Interviewer: The target is a Cyanovirin-N domain-containing protein from Diaporthe.

Target sequence: MSNLIFFLLLFSLAAANLGSYQNFTFSCESIYSFGEEHRNISAVCRRDAVVSHLDLNDCIGNVQGQLVCSNQNYLNTCWDCNFTQLAIHEPAWLECNCDTNDGIDMRVAKNLNDCVGNDDGQLRC

Starting minibinder sequence: SMQELWEALSPEDQEEYGARGAEMRTEMMMDIFAAESEVHNALREAKEAGDDERVAELEAGLEARIQEIMEDSAQRFLELLEEHEAQ

Predicted starting complex, target first:
């Protein structure tokens, strides 16, 4: 197998864990979470100061105790969630307890830049 | 001090080393989440048993580990700036 084909297969595998939209914190400001379990995020993603909102329950699911982009309803099986961003334009993190298929739970985290992007001023997943 | 080293950088170097610092903080956060994950089962079991003393012990140990992770990250960034000055 050529080095180029192997290299491209590695990118394809990494992309399978990424959402269709990505990297919103690089271009969005005034990011905060609100609502139950910090499920909603708010940000300003254009100079005209239009606020955009997104419900992370529509973006993220729980697959075997892992938070997965391009999925939904993680809150059915995750709880005690926290939202953290250390500095402007750095990653925002979602951290929760989540059930596994094995009847136990795990404390897991997701870099929200994998799941959420800025589509012309609108938060999208 | 880290502040003095930072203030001595050119604007271009502050942009570059700022980005490196952000990468180091991202790695730090992943280490903190891993530390929290490692203690999760023991902490849940202690809470379910009502063992308040064990809960406090586990929480203090985790807090100390997080502090160590944060201090190690900051020390690595300081060393990076010191190496730049020596050039």
């Amino acid at each position: 197998m050529s080095n180029l084909i192997f290299f491209l297969l590695l990118f394809s595998l990494a992309a399978a864990n990424l959402g269709s939209y990505q990297n919103f914190t690089f271009s969005c400001e005034s990011i905060y979470s609100f609502g139950e379990e910090h499920r909603n995020i708010s940000a300003v993603c254009r100079r005209d100061a239009v606020v955009s909102h997104l419900d992370l329950n529509d973006c993220i699911g729980n697959v075997q105790g892992q938070l997965v982009c391009s999925n939904q309803n993680y809150l059915n099986t995750c709880w005690d969630c926290n939202f953290t961003q250390l500095a402007i334009h750095e990653p925002a993190w979602l951290e929760c307890n989540c059930d596994t298929n094995d009847g136990i739970d795990m404390r897991v985290a997701k870099n929200l830049n994998d799941c959420v992007g800025n589509d012309d001023g609108q938060l999208r997943c | 001090s880290m502040q003095e080293l930072w203030e001595a950088l050119s604007p271009e170097d502050q942009e570059e080393y700022g980005a490196r610092g952000a990468e180091m903080r991202t790695e730090m956060m992943m280490d903190i989440f891993a530390a929290e994950s490692e203690v999760h089962n023991a902490l849940r079991e202690a809470k379910e048993a009502g063992d308040d003393e064990r809960v406090a012990e586990l929480e203090a140990g985790l807090e100390a580990r997080i502090q160590e992770i944060m201090e190690d990250s900051a020390q690595r960034f300081l060393e990076l700036l010191e190496e730049h000055e020596a050039q």

Every structure and binding outcome here is a prediction, not a measurement.

What verdict would you give M30E for binding the target?

Designer: Unfavourable; predicted binding goes down. Met30, on the binder's second helix, rests against the target's Trp93. Glutamate still reaches that ring, but the binder shifts: its Ala22 leaves the target's Glu90, and its Met2 meets the target's Asn3 and Phe6. A charged group is probably a poorer partner for tryptophan than a nonpolar methionine.

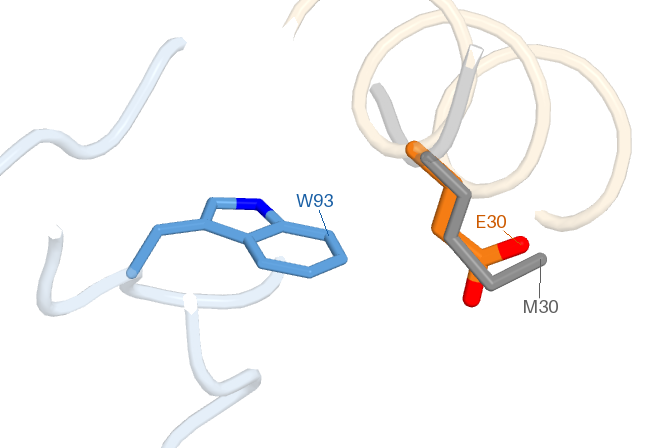
M30E beside the target's Trp93, with the old binder laid onto the new pose, the old side chain gray, the new one orange and target residues blue. These views use one predicted model apiece and draw its polar contacts as dashes; the description keeps to bonds found in a majority of the models.

Interviewer: True or false: the T26I design would outperform the parent sequence.

Designer: False; it is predicted to underperform badly. The binder's Thr26, one helical turn before Met30, also lies against the target's Trp93. With isoleucine, no reliable binding arrangement emerges. The site may lack room for a larger side chain, or may favor threonine's hydroxyl.

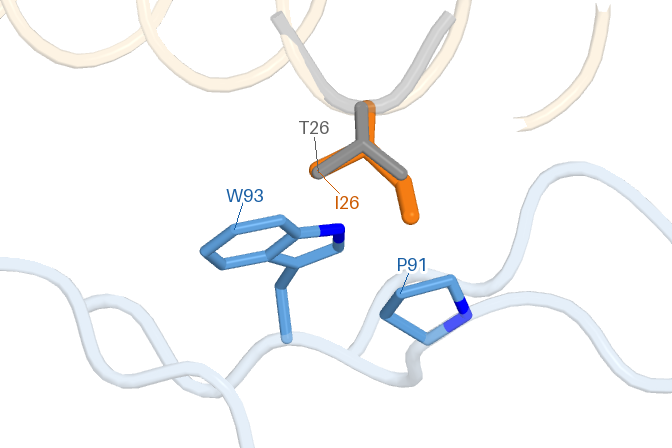
T26I laid onto the parent's pose, near the target's Pro91 and Trp93.

Interviewer: Is G21W harmful or helpful to the complex?

Designer: Very harmful, by prediction. Gly21, on the second helix, has no consistent contact with the target, yet tryptophan there leaves the binder's placement uncertain. No lost contact explains this, though so large a ring could crowd the interface edge or the binder's own fold.

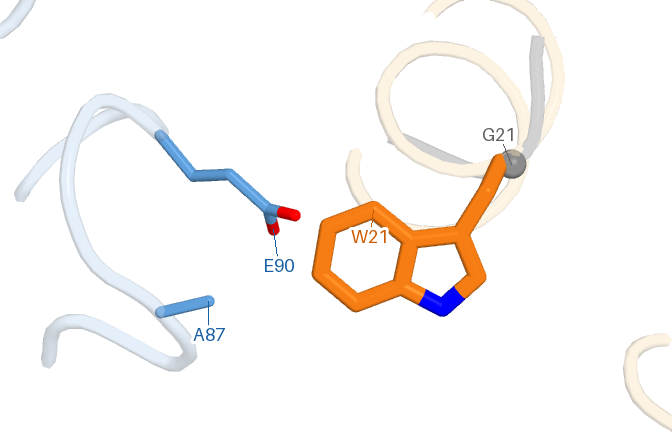
G21W laid onto the parent's pose, near the target's Ala87 and Glu90.

Interviewer: In which direction does H40I shift affinity?

Designer: Downward; predicted affinity drops sharply. His40, farther along the same helix, hydrogen-bonds to the target's Asp105 and nestles against that residue, Met106 and Arg107. Isoleucine cannot make that bond, which may be why this design finds no convincing fit.

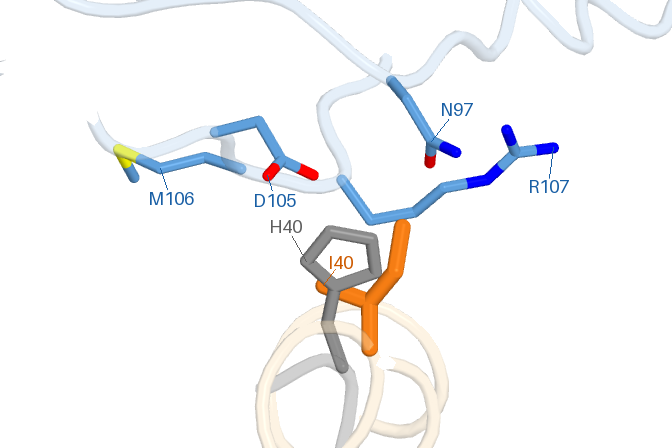
H40I laid onto the parent's pose, with the target's Asn97, Asp105, Met106 and Arg107.

Interviewer: Does the R25P+F33L design lose or gain affinity relative to the parent sequence?

Designer: It is expected to lose a great deal. The binder's Arg25 leans on the target's Leu86 and forms a salt bridge with Glu90, while its Phe33 covers the target's Trp93, Glu95 and Ala109. With both replaced, there is no dependable pose. Proline removes a charge and tends to break helices, and leucine removes a ring, but this pair alone cannot divide the blame.

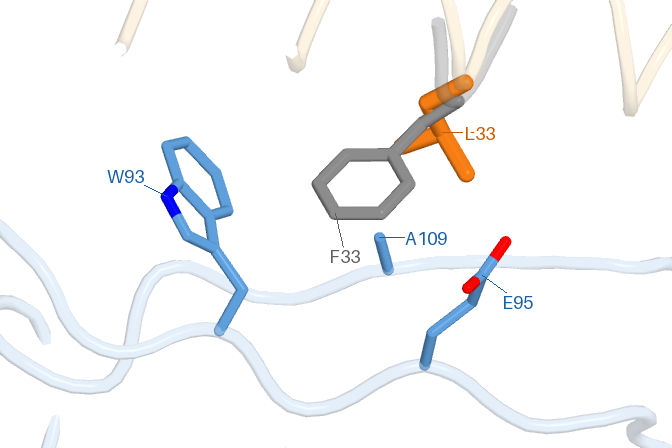
The F33L replacement of R25P+F33L laid onto the parent's pose, with the target's Trp93, Glu95 and Ala109.

Interviewer: What is your verdict on F33L alone?

Designer: Strongly unfavourable; modelled binding falls a long way. Even with Arg25 intact, the binder has no settled position, so this replacement is damaging by itself. Leucine is hydrophobic too, but probably cannot cover the target's Trp93 and its neighbours as a broad, flat ring does.

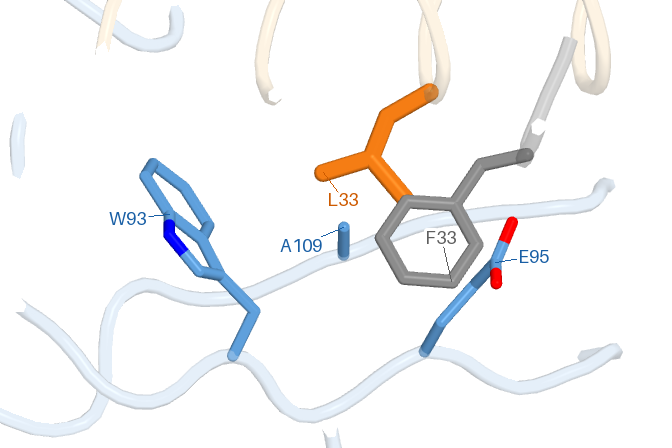
F33L with the target's Trp93, Glu95 and Ala109.

Interviewer: True or false: T26L would beat the parent sequence.

Designer: False; it is predicted to fall far behind. The binder adopts a different pose, in which Leu26 has no lasting contact to replace threonine's with the target's Trp93. Both isoleucine and leucine fare poorly, suggesting that this position prefers something small or polar to extra hydrophobic bulk.

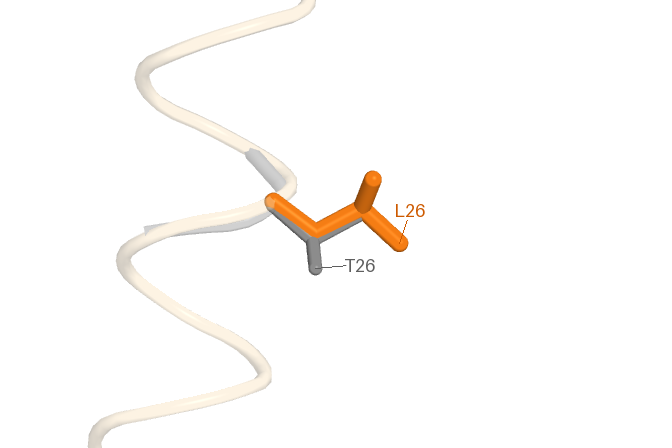
T26L, with the old binder laid onto the new pose.

Interviewer: Does M28L+H40D harm or help the complex?

Designer: It harms the predicted complex severely, leaving no credible binding arrangement. Met28, on the second helix, only grazes the target's Leu86, whereas His40 bonds to the target's Asp105. Aspartate there would set two negative charges side by side. That is the likelier culprit, given H40I, although the two replacements are not separated.

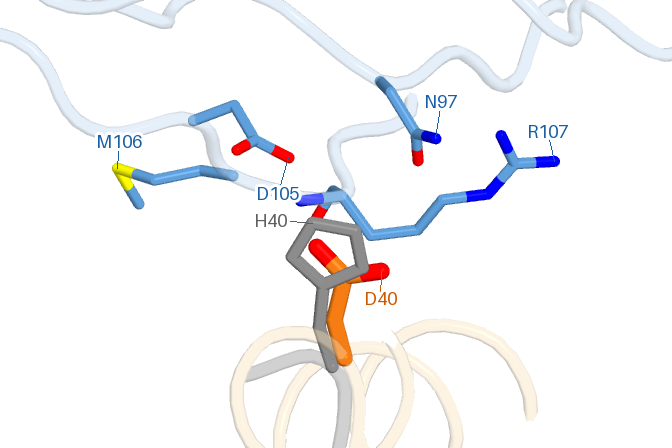
The H40D replacement of M28L+H40D laid onto the parent's pose, with the target's Asn97, Asp105, Met106 and Arg107.

Interviewer: Which way does R44Q move affinity?

Designer: Steeply downward, in the prediction. The binder's Arg44, a turn beyond His40, makes a salt bridge with the target's Asp105. The shorter, neutral glutamine keeps no regular contact, and the binder sits differently. The charge pair seems to anchor this end of the helix.

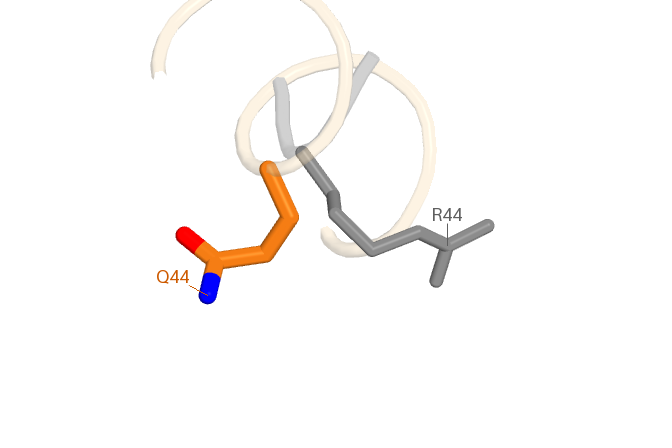
R44Q, with the old binder laid onto the new pose.

Interviewer: Does the M29Y design lose or gain affinity?

Designer: It loses heavily in computed affinity. Met29, midway along the binding helix, touches both Leu86 and Trp93 of the target. Tyrosine yields no trustworthy pose. A flexible methionine can presumably mould itself to these two side chains where a rigid ring cannot.

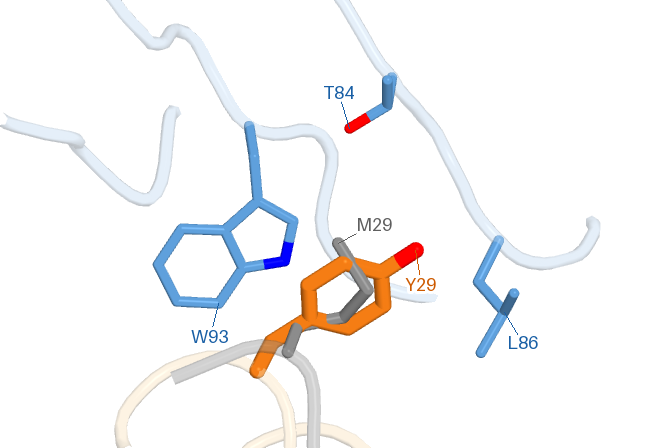
M29Y with the target's Thr84, Leu86 and Trp93.

Interviewer: How would you judge E36K for binding?

Designer: Favourable; predicted binding goes up. Glu36, on the second helix, sits close to the target's Glu95, negative against negative. Lysine forms a salt bridge with that residue, and the pose shifts. Turning repulsion into attraction is the likely reason for the gain. This design becomes the parent sequence.

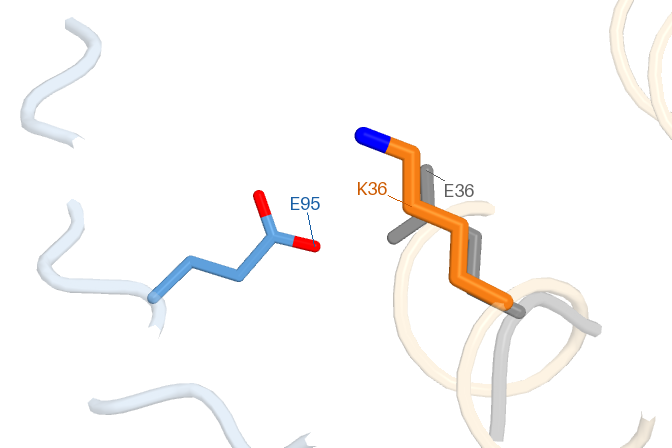
E36K and the target's Glu95, with the old binder laid onto the new pose.

Interviewer: True or false: adding R25H would outperform this new parent sequence.

Designer: False; it is expected to underperform. Histidine keeps arginine's contact with the target's Leu86, but trades the Glu90 salt bridge for a hydrogen bond. It also touches the target's Phe7, Leu8 and Phe11 and bonds to the Phe7 backbone, while the binder's Ala22 loses Glu90. These extra contacts apparently do not make up for the charge pair.

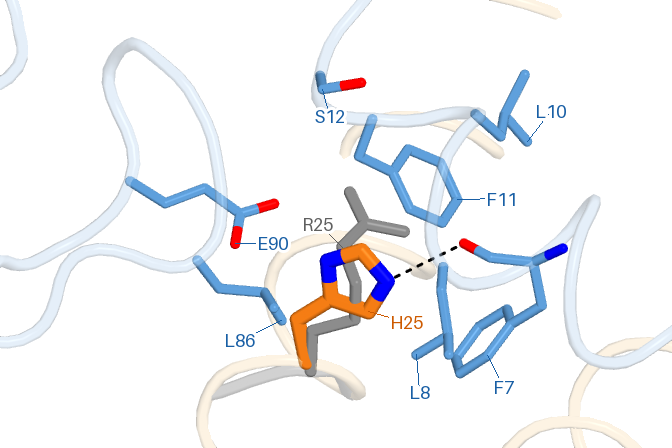
R25H with the target's Phe7, Leu8, Phe11, Leu86 and Glu90.

Interviewer: Is S73V harmful or helpful?

Designer: Harmful to predicted binding. Position 73 is on the binder's third helix, and neither serine nor valine makes a consistent contact with the target. The contacts do not explain the loss.

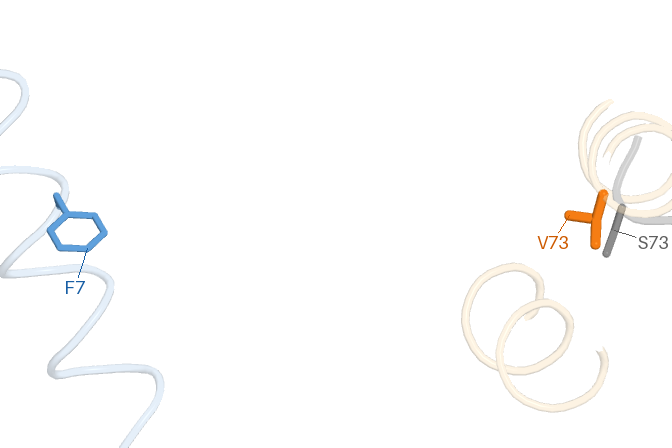
S73V with the target's Phe7.

Interviewer: In which direction does R25E shift affinity?

Designer: Downward; the predicted drop is large, and the binder no longer docks convincingly. Glutamate replaces the partner of the target's Glu90 with a charge that should repel it. Together with R25H, this suggests an order at position 25: positive is best, largely neutral is worse, and negative is worse still.

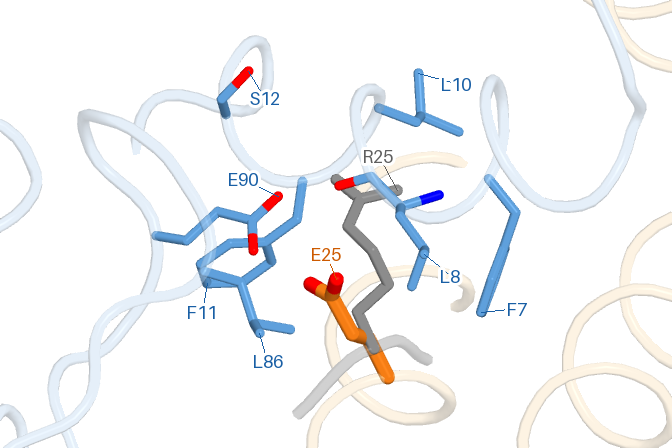
R25E with the target's Leu86, Glu90 and nearby N-terminal residues, including Phe7 and Phe11.

Interviewer: Does S1H+A22V lose or gain affinity against the parent sequence?

Designer: It loses predicted affinity. Ser1, at the binder's tip, has no regular partner, and histidine merely brushes the target's Asn3. On the second helix, Ala22 touches the target's Glu90, whereas valine meets the target's Phe11 and Leu18 instead. Losing Glu90 may matter, but neither replacement is assessed alone.

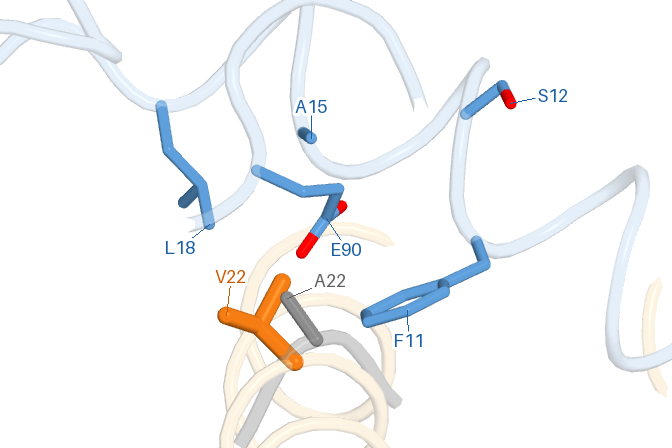
The A22V replacement of S1H+A22V, with the target's Phe11, Leu18 and Glu90.

Interviewer: What verdict would you give M30F+F33Y?

Designer: Very unfavourable; computed binding goes far down. Tyr33 keeps phenylalanine's contacts with the target's Trp93, Glu95 and Ala109, but Phe30 hardly reaches Trp93, which methionine lay against. The binder's Thr26 also loses Trp93 and its Ala22 loses Glu90, while its Met24 and Arg25 pick up the target's Phe7 and Leu10, respectively. The added bulk may disturb the fit around Trp93, though I cannot assign that to either replacement.

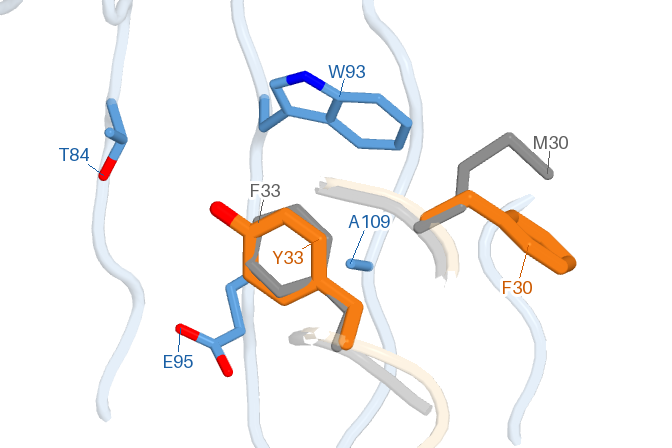
M30F+F33Y with the target's Thr84, Trp93, Glu95 and Ala109.

Interviewer: True or false: A8G+A22S would outperform the parent sequence.

Designer: True; it is predicted to outperform it, and both replacements are kept. Position 8, on the binder's first helix, has no steady partner on the target as either alanine or glycine. Ser22 preserves alanine's contact with the target's Glu90 and adds a hydrogen bond to it. That bond is a plausible source of the gain, but a contribution from A8G cannot be excluded.

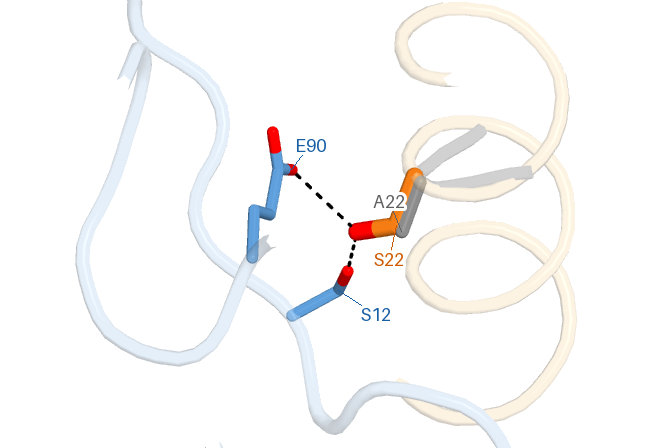
The A22S replacement of A8G+A22S, with the target's Ser12 and Glu90.

Interviewer: Which design is best overall?

Designer: The one carrying A8G+A22S+E36K. Its predicted binding is far better than that of the starting design, and its interface is modelled with confidence.

Its sequence is: SMQELWEGLSPEDQEEYGARGSEMRTEMMMDIFAAKSEVHNALREAKEAGDDERVAELEAGLEARIQEIMEDSAQRFLELLEEHEAQ

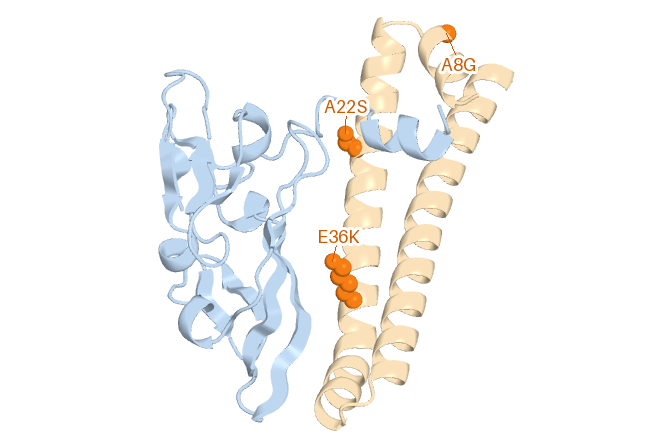
The whole final complex, with the target pale blue, the binder pale orange and the side chains that differ from the start shown as orange spheres.

Interviewer: What does this target want from a binder?

Designer: The predictions favor one helix laid across the target's strands, with a snug, mostly nonpolar centre and polar partners on either side. At the centre, the binder's Thr26, Met29, Met30 and Phe33 gather around the target's Trp93. The preferred pattern is a small side chain at 26, flexible methionines at 29 and 30, and a phenyl ring at 33.

Around that centre, the target's acidic residues favor positive charges and hydrogen-bond donors. The binder's Arg25 and Ser22 serve Glu90, its Lys36 serves Glu95, and its His40 and Arg44 serve Asp105. The binder's Ser37 adds a hydrogen bond to the backbone of the target's Arg107.

The predictions argue against placing negative charges opposite those acids or at 30, giving up the salt bridges, adding bulk at 21 or around Trp93, and shrinking Phe33 to leucine. Nor are extra contacts a goal in themselves: the designs that gain them on the target's hydrophobic N-terminal stretch are all predicted to bind less well.